A binder for this site has a mixed chemical problem to solve: it meets exposed aromatic and aliphatic side chains, stretches of open backbone, and a scattering of charged groups, mostly arginines. The site belongs to the small subunit of molybdopterin converting factor from Promicromonosporaceae. Every structure and binding effect described here is computed, not measured.

Target sequence: MPDQPTMTDRPIGQPTSEPTTGQDTQPVGLRYFAAARAALGRSEETLTVPPGATVADVVARLAAATPAAEPVLARCSVLLDGRRAAPADVVPAGASLDLLPPFAGG

Starting design, a helical minibinder of 82 residues: PRREVLRMIREAKSDEELIRIFDENFEEIVRIAEALLKKLGNSPEDIADYLSPFKRPKTTQHSFFLIMAAQMKANGNFALLQ

Predicted starting complex, target first:
């Protein structure tokens, strides 16, 4: 058993194996309304996305995971942290997206 | 008052003007949105869910209203509320 009870630096090249959670992906909260909720079968979820993912990337990922929802998702407006978002907007870590299908179909 | 508010939304030329209309007519705008969704056949539960952004902080309320107004203008379809 390693004998490192002290917090002294002992760099014999044998670190304690205490892995921390990786940061190659970032959490994004999603909320779905009306037809989007119905098509996805849930009202919310958390996804992890790569750094630099855009709103369009997140929506495309949802459509790929649930192809039957694509027609509804394609028509959604998106709020990013409560503000109108464009498809090219980058989604920061910990952001919230609201997917809002149109009021009327027409 | 409904038709007057709808006319103001239709005629507004900027987001700033729309936000002012929203702030001055919030209760009527909520009633308009409820009436539209009911006319389109949505259940009371679905209506409450869809309009829940109006219960969030003011910035979110404004953004949601701007999306709604844009959809109404893009469709050219204020007749749904007549």
């Amino acid at each position: 058993m390693p004998d490192q009870p002290t917090m002294t630096d002992r760099p014999i090249g044998q670190p304690t194996s205490e892995p921390t959670t990786g940061q190659d992906t970032q959490p994004v909260g999603l909320r779905y309304f009306a037809a989007a909720r119905a098509a996805l079968g849930r009202s919310e979820e958390t996804l992890t996305v790569p750094p630099g993912a855009t709103v369009a990337d997140v929506v495309a990922r949802l459509a790929a995971a649930t192809p039957a929802a694509e027609p509804v998702l394609a028509r959604c407006s998106v709020l990013l942290d409560g503000r109108r978002a464009a498809p090219a907007d980058v989604v920061p870590a910990g952001a919230s997206l609201d997917l809002l299908p149109p009021f009327a179909g027409g | 008052p409904r038709r007057e508010v709808l006319r103001m939304i239709r005629e507004a030329k900027s987001d700033e003007e729309l936000i002012r209309i929203f702030d001055e007519n919030f209760e009527e705008i909520v009633r308009i949105a409820e009436a539209l969704l009911k006319k389109l056949g949505n259940s009371p539960e679905d209506i409450a869910d869809y309009l829940s952004p109006f219960k969030r902080p003011k910035t979110t309320q404004h953004s949601f209203f701007l999306i709604m107004a844009a959809q109404m203008k893009a469709n050219g379809n204020f007749a749904l509320l007549q």

Each mutant is made from the best design so far, called the parent, and compared with it. Residues belong to the binder unless identified as the target's.

What does Ser63Ile, in helix 4, do to binding?

Prediction: The mutant ranks far worse. In the parent, Ser63 hydrogen-bonds to the backbone of target Gly82 and rests against target Arg83. Isoleucine has no hydroxyl and is probably too bulky so close to this loop, though the mutant yields no reliable bound structure to inspect.

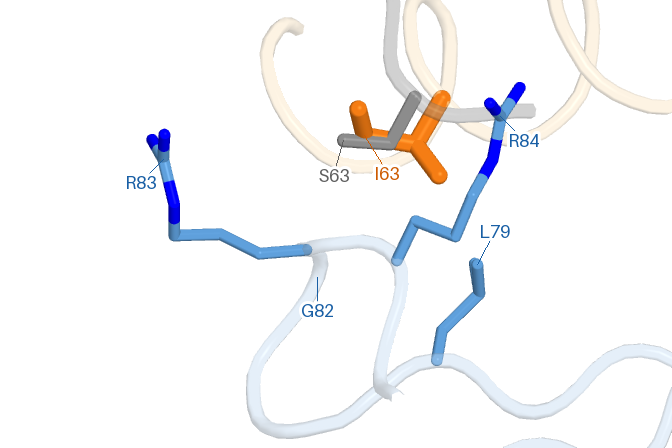
Ser63Ile beside target Leu79, Gly82, Arg83 and Arg84, with the old side chain gray, the new one orange and target residues blue. In every panel, a dashed line is a polar contact in that particular model; the discussion ignores those that don't recur across predictions.

How does Ser63Ala fare at the same position?

Prediction: Computed binding goes down. Ala63 touches target Leu79 and Arg83 but gives up the hydrogen bond to target Gly82. A methyl group apparently takes up scarce room without offering the polar interaction that compensates for it in serine.

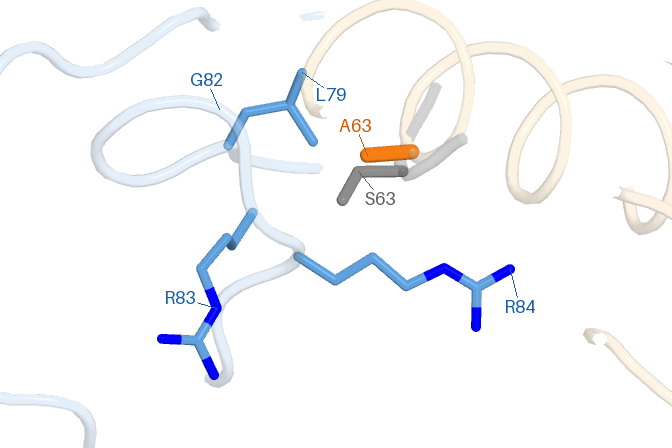
Ser63Ala with target Leu79, Gly82, Arg83 and Arg84.

What follows from Ala33Lys/Leu37Phe/Leu40Glu, all in helix 2?

Prediction: These edits are expected to reduce affinity. Ala33 and Leu37 originally lie against target Phe103, and Leu40 against target Ala104. Phe37 keeps its contact, but Lys33 finds no lasting partner, Glu40 only grazes target Ala104, and Tyr50 loses its hydrogen bond to the backbone of target Pro101. Charges plausibly suit this nonpolar patch poorly, although no edit is isolated.

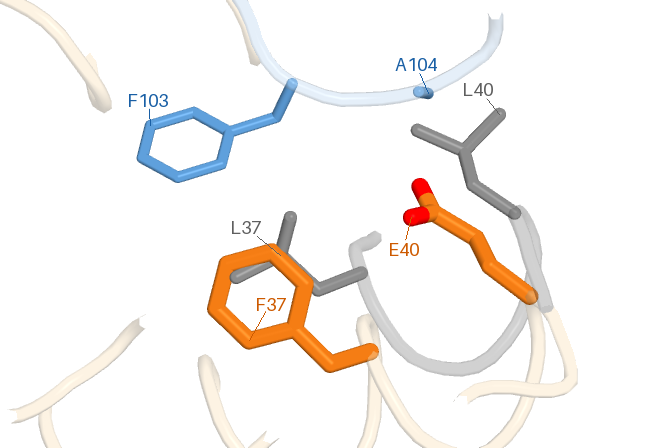
Leu37Phe and Leu40Glu near target Phe103 and Ala104.

Where does Thr59Tyr/Thr60His/Ile67Ala, along helix 4, rank?

Prediction: It ranks far worse than the parent and cannot be placed on the target with confidence. Thr59 and Thr60 normally meet target Arg83 and Gly82, while Ile67 covers target Ser77, Leu79 and Arg84. The new rings may crowd the loop, alanine may leave a hollow, or both.

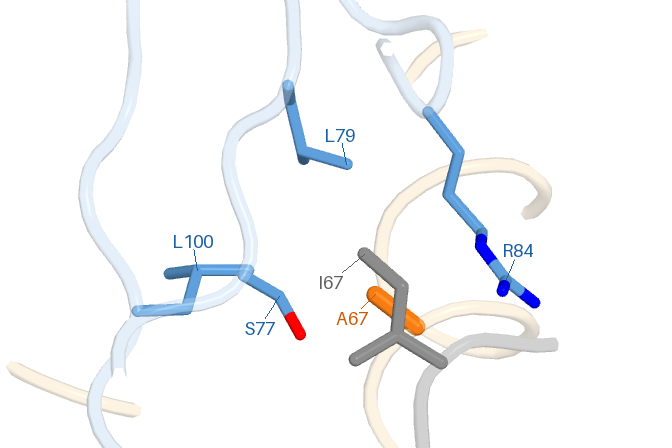
Ile67Ala among target Ser77, Leu79, Arg84 and Leu100.

How does binding respond to Asp49Phe/Met68Ile/Asn75His, spanning helices 3 and 4?

Prediction: Computed binding goes down, and the mutant's position is uncertain. Phenylalanine can reproduce neither the salt bridge from Asp49 to target Arg37 nor its hydrogen bond to the backbone of target Ala34. That is one likely cost, but Met68 against target Phe103 and Asn75 against target Gly106 are replaced as well.

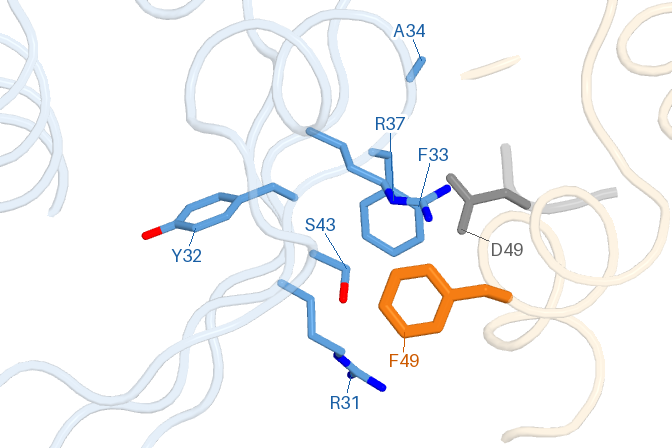
Asp49Phe with nearby target residues, including Phe33, Ala34 and Arg37.

What is the effect of Thr60His/Ile67Phe/Gln71Ser in helix 4?

Prediction: A large reduction in affinity is expected, with no dependable model of the complex. The parent's Gln71 lies along target Pro102 and hydrogen-bonds to the backbone of target Phe103. Serine may be too short to do this, and the rings replacing Thr60 and Ile67 may fit badly near target Gly82 and Leu79. These effects cannot be separated here.

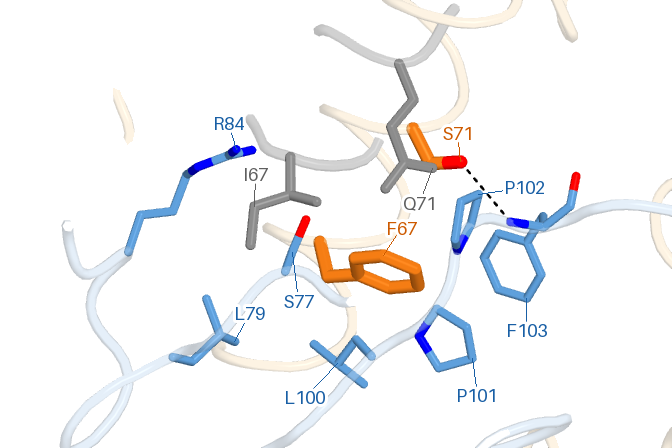
Ile67Phe and Gln71Ser with target Ser77, Leu79, Arg84 and Leu100 through Phe103.

What does Gln71Ile do on its own?

Prediction: It ranks far worse. No trustworthy binding arrangement emerges, but isoleucine's side chain cannot make the hydrogen bond to the backbone of target Phe103. Because this edit stands alone, it suggests that position 71 needs a polar tip on a flexible stem.

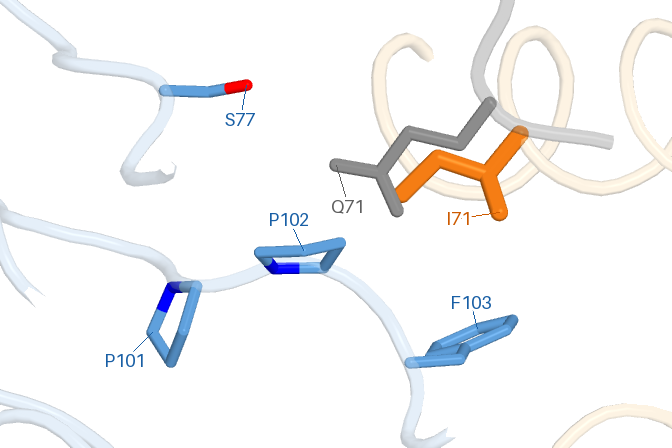
Gln71Ile beside target Ser77, Pro101, Pro102 and Phe103.

How does Asp46Ser/Pro53Gln/Gln71Glu, in helices 3 and 4, compare with the parent?

Prediction: It is expected to enhance affinity greatly, and all three edits pass into the new parent. Ser46 trades a salt bridge with target Arg37 for contact with target Ala34. Gln53 settles against target Leu100, which proline hardly reaches, and Glu71 keeps the hydrogen bond to the backbone of target Phe103. Elsewhere, Tyr50 gains a hydrogen bond to the backbone of target Pro102, and Leu40 meets target Phe103 as Ala33 leaves it. Removing proline may let helix 3 seat better, but the credit belongs to the whole set.

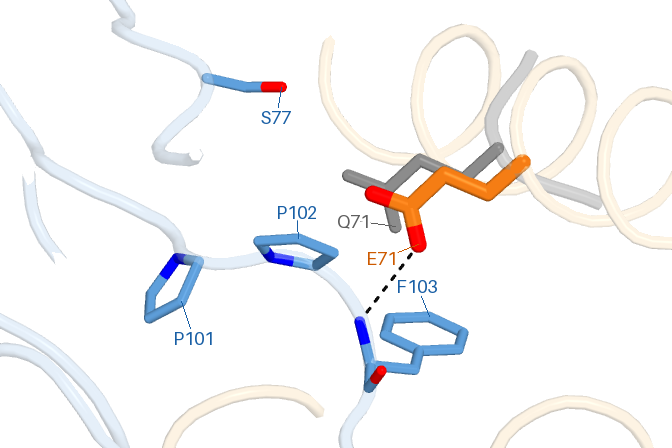
Gln71Glu beside target Ser77, Pro101, Pro102 and Phe103.

What happens with Leu40Asn in helix 2?

Prediction: Computed binding goes down sharply. Leu40 helps cover the ring of target Phe103, whereas Asn40 lies against target Ala104, and Thr59 also parts from target Arg83. Although similar in size to leucine, a polar amide is probably a poor cover for an aromatic surface.

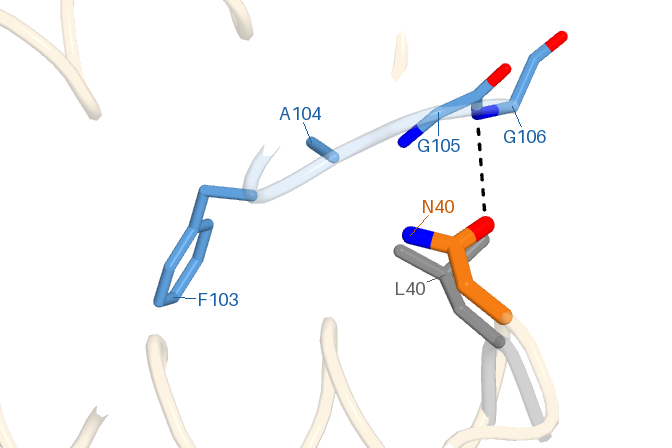
Leu40Asn with target Phe103, Ala104, Gly105 and Gly106.

And with Asp15Ile, earlier in the same helix?

Prediction: This mutant ranks far worse and has no well-defined placement. Asp15 forms a salt bridge with target Arg84, an arginine that Leu66 and Ile67 also touch. Isoleucine would leave that partly covered charge without its counterion, which may explain the loss.

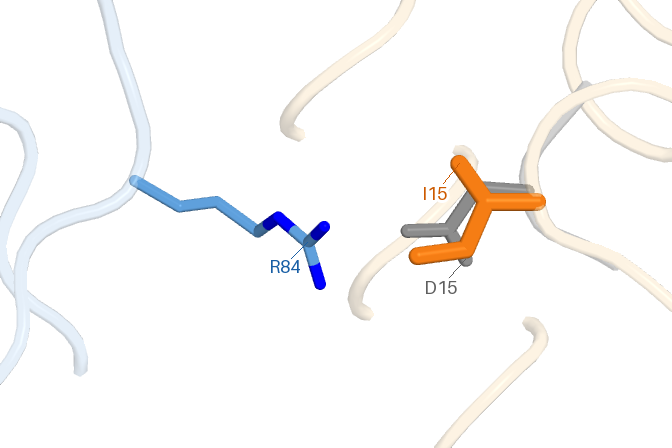
Asp15Ile, overlaid on the parent's pose, with target Arg84.

What comes of Phe64Leu in helix 4?

Prediction: The edit is expected to reduce affinity substantially. Phe64 spans target Leu100 and Phe103, while Leu64 merely brushes the former. Gln53 also loses target Leu100, and the salt bridge from Arg56 to target Asp98 disappears. Hydrophobicity alone seems insufficient here, and the ring's breadth may help hold its neighbours in place.

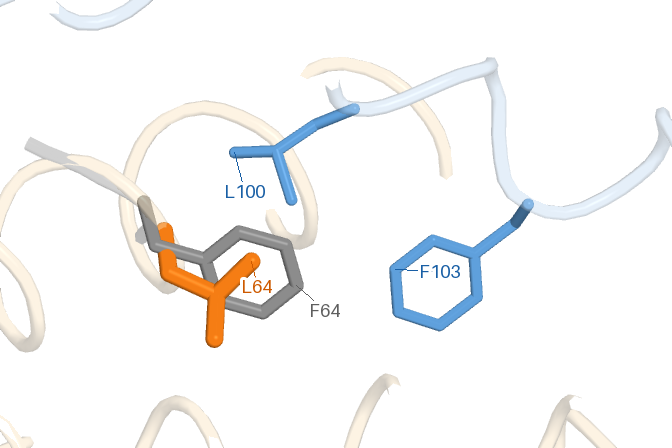
Phe64Leu with target Leu100 and Phe103.

Where does Arg56Asn/Phe64Leu/Leu66Val, in helix 4 and the loop before it, rank?

Prediction: It ranks far worse. Asn56 lacks the salt bridge to target Asp98, Leu64 reaches target Leu100 but not target Phe103, and Val66 scarcely meets target Arg84, which also loses its pairing with Asp15. All three side chains shrink, but since Phe64Leu is already costly alone, the share of the other edits is unknown.

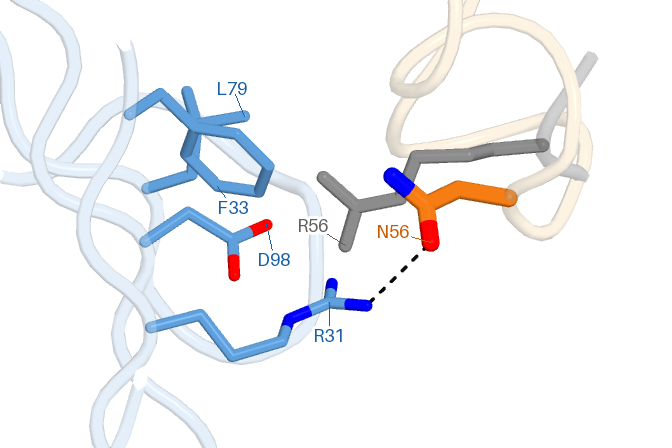
Arg56Asn near target Arg31, Phe33, Leu79 and Asp98.

What does Asp49Glu/Phe64Leu/Ile67Val, in helices 3 and 4, do?

Prediction: Computed binding drops steeply, leaving the bound arrangement unresolved. Each edit keeps its chemical class but changes shape. Glutamate may overshoot the fit of Asp49 with target Ala34 and Arg37, and valine offers less surface than Ile67 to target Ser77 and Arg84. Again, Phe64Leu could account for the result by itself.

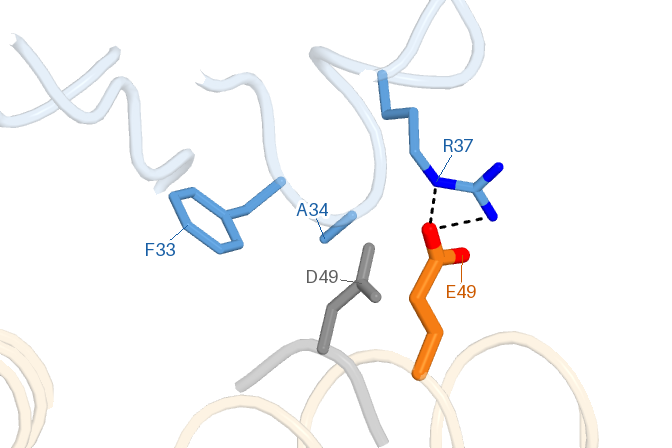
Asp49Glu with target Phe33, Ala34 and Arg37.

How does Arg56Ile/Thr59Ile/Phe64Met, in helix 4 and its preceding loop, fare?

Prediction: Much lower affinity is expected. Ile56 cannot pair with target Asp98, Ile59 removes a hydroxyl beside target Arg83, and Met64 substitutes a flexible chain for the ring on target Leu100 and Phe103. Without a credible structure for the mutant, any of these remains a possible cause.

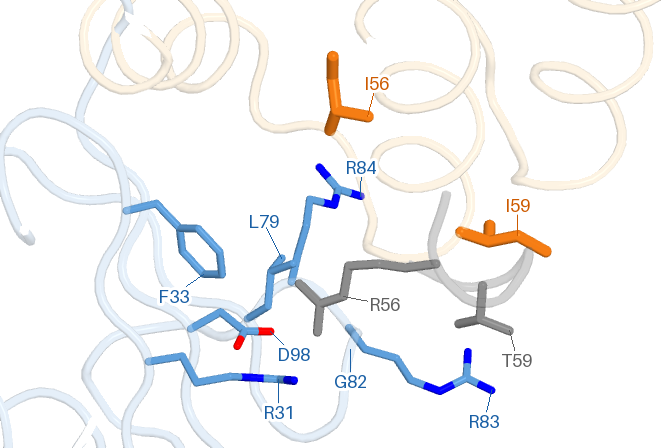
Arg56Ile and Thr59Ile, overlaid on the parent's pose, with target residues including Arg31, Gly82, Arg83 and Asp98.

What follows from Gln53Pro/Thr59Pro/Glu71Gln in helices 3 and 4?

Prediction: The mutant ranks far worse. Positions 53 and 71 revert to their starting residues: Pro53 loses hold of target Leu100, while Gln71 retains the hydrogen bond to target Phe103. Pro59 still touches target Arg83. Ser46 and Asp49 also lose their snug fit against target Ala34, so the lost contacts point toward a disturbed helix 3, without proving Pro53 responsible.

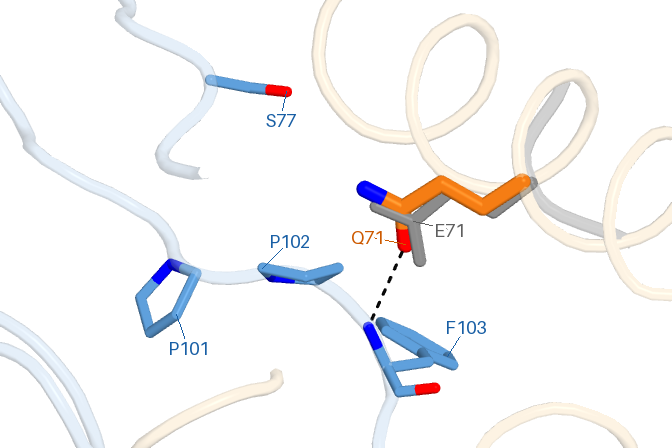
Glu71Gln beside target Ser77, Pro101, Pro102 and Phe103.

What is the effect of Ser63Gly in helix 4?

Prediction: Computed binding goes up, and this mutant becomes the parent. Gly63 gives up serine's hydrogen bond and only skims target Leu79, Gly82 and Arg84. New contacts appear elsewhere: Tyr50 with target Leu100, Arg56 with target Arg31, and Thr59 with target Gly82. Having no side chain may let the binder settle closer. Tight space would also fit the earlier mutants, with isoleucine far too large and alanine occupying room without serine's compensating bond.

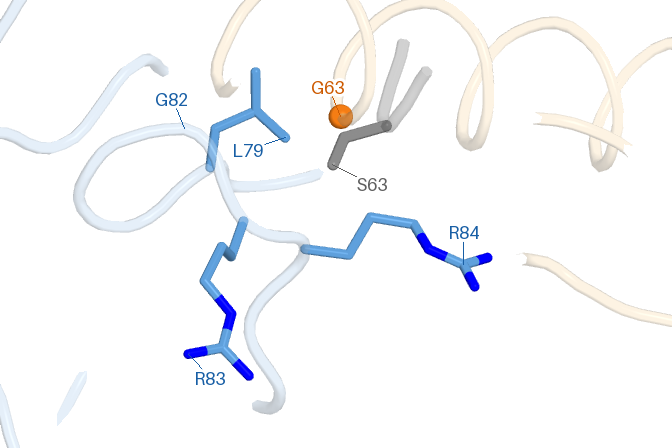
Ser63Gly with target Leu79, Gly82, Arg83 and Arg84.

How does Asn42Gln/Gln53Phe/Thr59Pro, in a loop and helices 3 and 4, compare?

Prediction: It ranks worse. Gln42 preserves the hydrogen bond that Asn42 makes to the backbone of target Phe103. Phe53 spreads over target Phe33, Leu79, Asp98 and Leu100 but forfeits glutamine's hydrogen bond to that aspartate, and Pro59 has only slight contact with target Gly82. Covering a carboxylate with a nonpolar ring may be unfavorable, though the other edits could contribute.

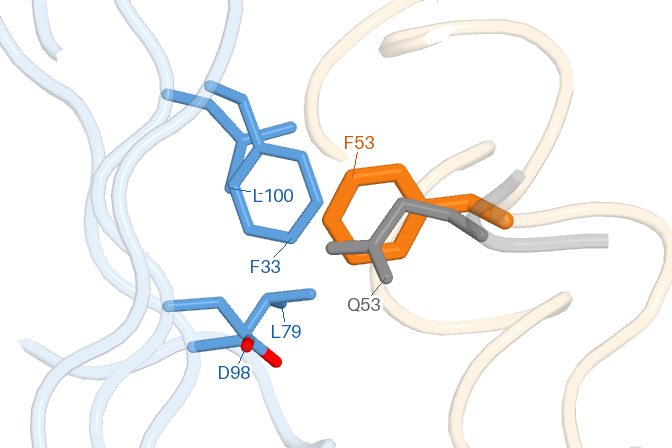
Gln53Phe among target Phe33, Leu79, Asp98 and Leu100.

What happens with Glu24Asp/Ala48Arg/Gln53Leu in helices 2 and 3?

Prediction: Computed binding is essentially unchanged, and the parent is kept. Positions 24 and 48 have no persistent target contact before or after. Leu53 still lies against target Phe33 and Leu100, without the hydrogen bond to target Asp98. The Arg56 salt bridge and nonpolar contacts from Leu36 and Phe64 are lost too, so the contacts do not explain the even outcome.

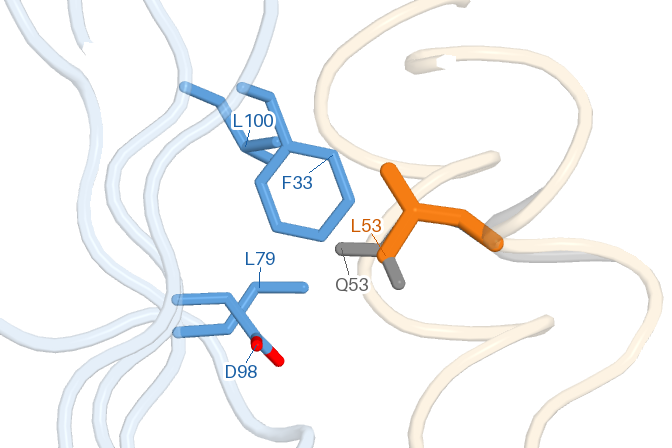
Gln53Leu among target Phe33, Leu79, Asp98 and Leu100.

What does Glu71Ile, in helix 4, do to binding?

Prediction: It is expected to reduce affinity greatly, and no convincing complex results. Glu71 both touches target Phe103 and hydrogen-bonds to its backbone. Isoleucine ranks far below either glutamine or glutamate here, supporting the inference that their shared reach and hydrogen-bonding ability matter.

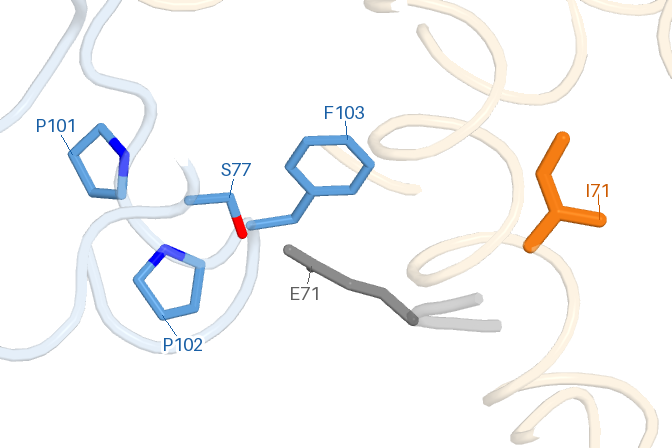
Glu71Ile, overlaid on the parent's pose, with target Ser77, Pro101, Pro102 and Phe103.

The best design overall carries Asp46Ser/Pro53Gln/Ser63Gly/Gln71Glu. It ranks far better than the starting design, and its interface is predicted with confidence.

Final sequence: PRREVLRMIREAKSDEELIRIFDENFEEIVRIAEALLKKLGNSPESIADYLSQFKRPKTTQHGFFLIMAAEMKANGNFALLQ

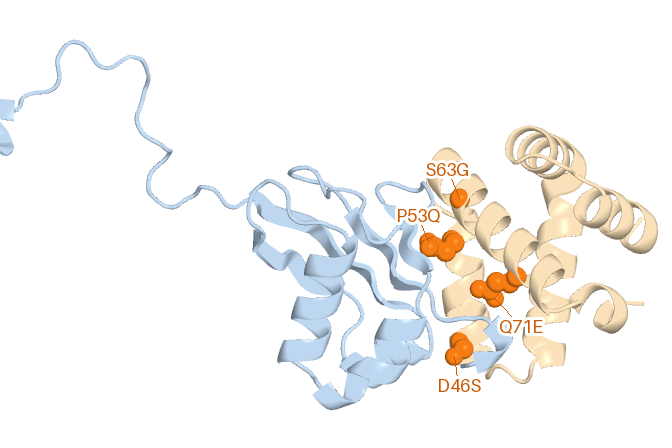
The final complex, with the target pale blue, the binder pale orange and side chains that differ from the start as orange spheres.

The predictions favor a binder that surrounds target Phe103 with nonpolar and aromatic side chains, here Leu36, Leu37, Leu40, Tyr50, Phe64 and Met68. Single edits give the clearest support to leucine at 40 and the full ring at 64, which also covers target Leu100. The adjacent target backbone calls for hydrogen-bonding partners, supplied by Asn42, Tyr50 and a long polar residue at 71.

Around this core, the predictions favor complementary charges: Asp15 for target Arg84, which Leu66 and Ile67 flank, and, with less direct evidence, Asp49 for target Arg37 and Arg56 for target Asp98. Glycine is preferred at 63, while position 53 accepts glutamine and apparently leucine. The changes to avoid are bulk at 63, polar residues at 40, a smaller side chain at 64, isoleucine at 15 or 71, and probably proline at 53.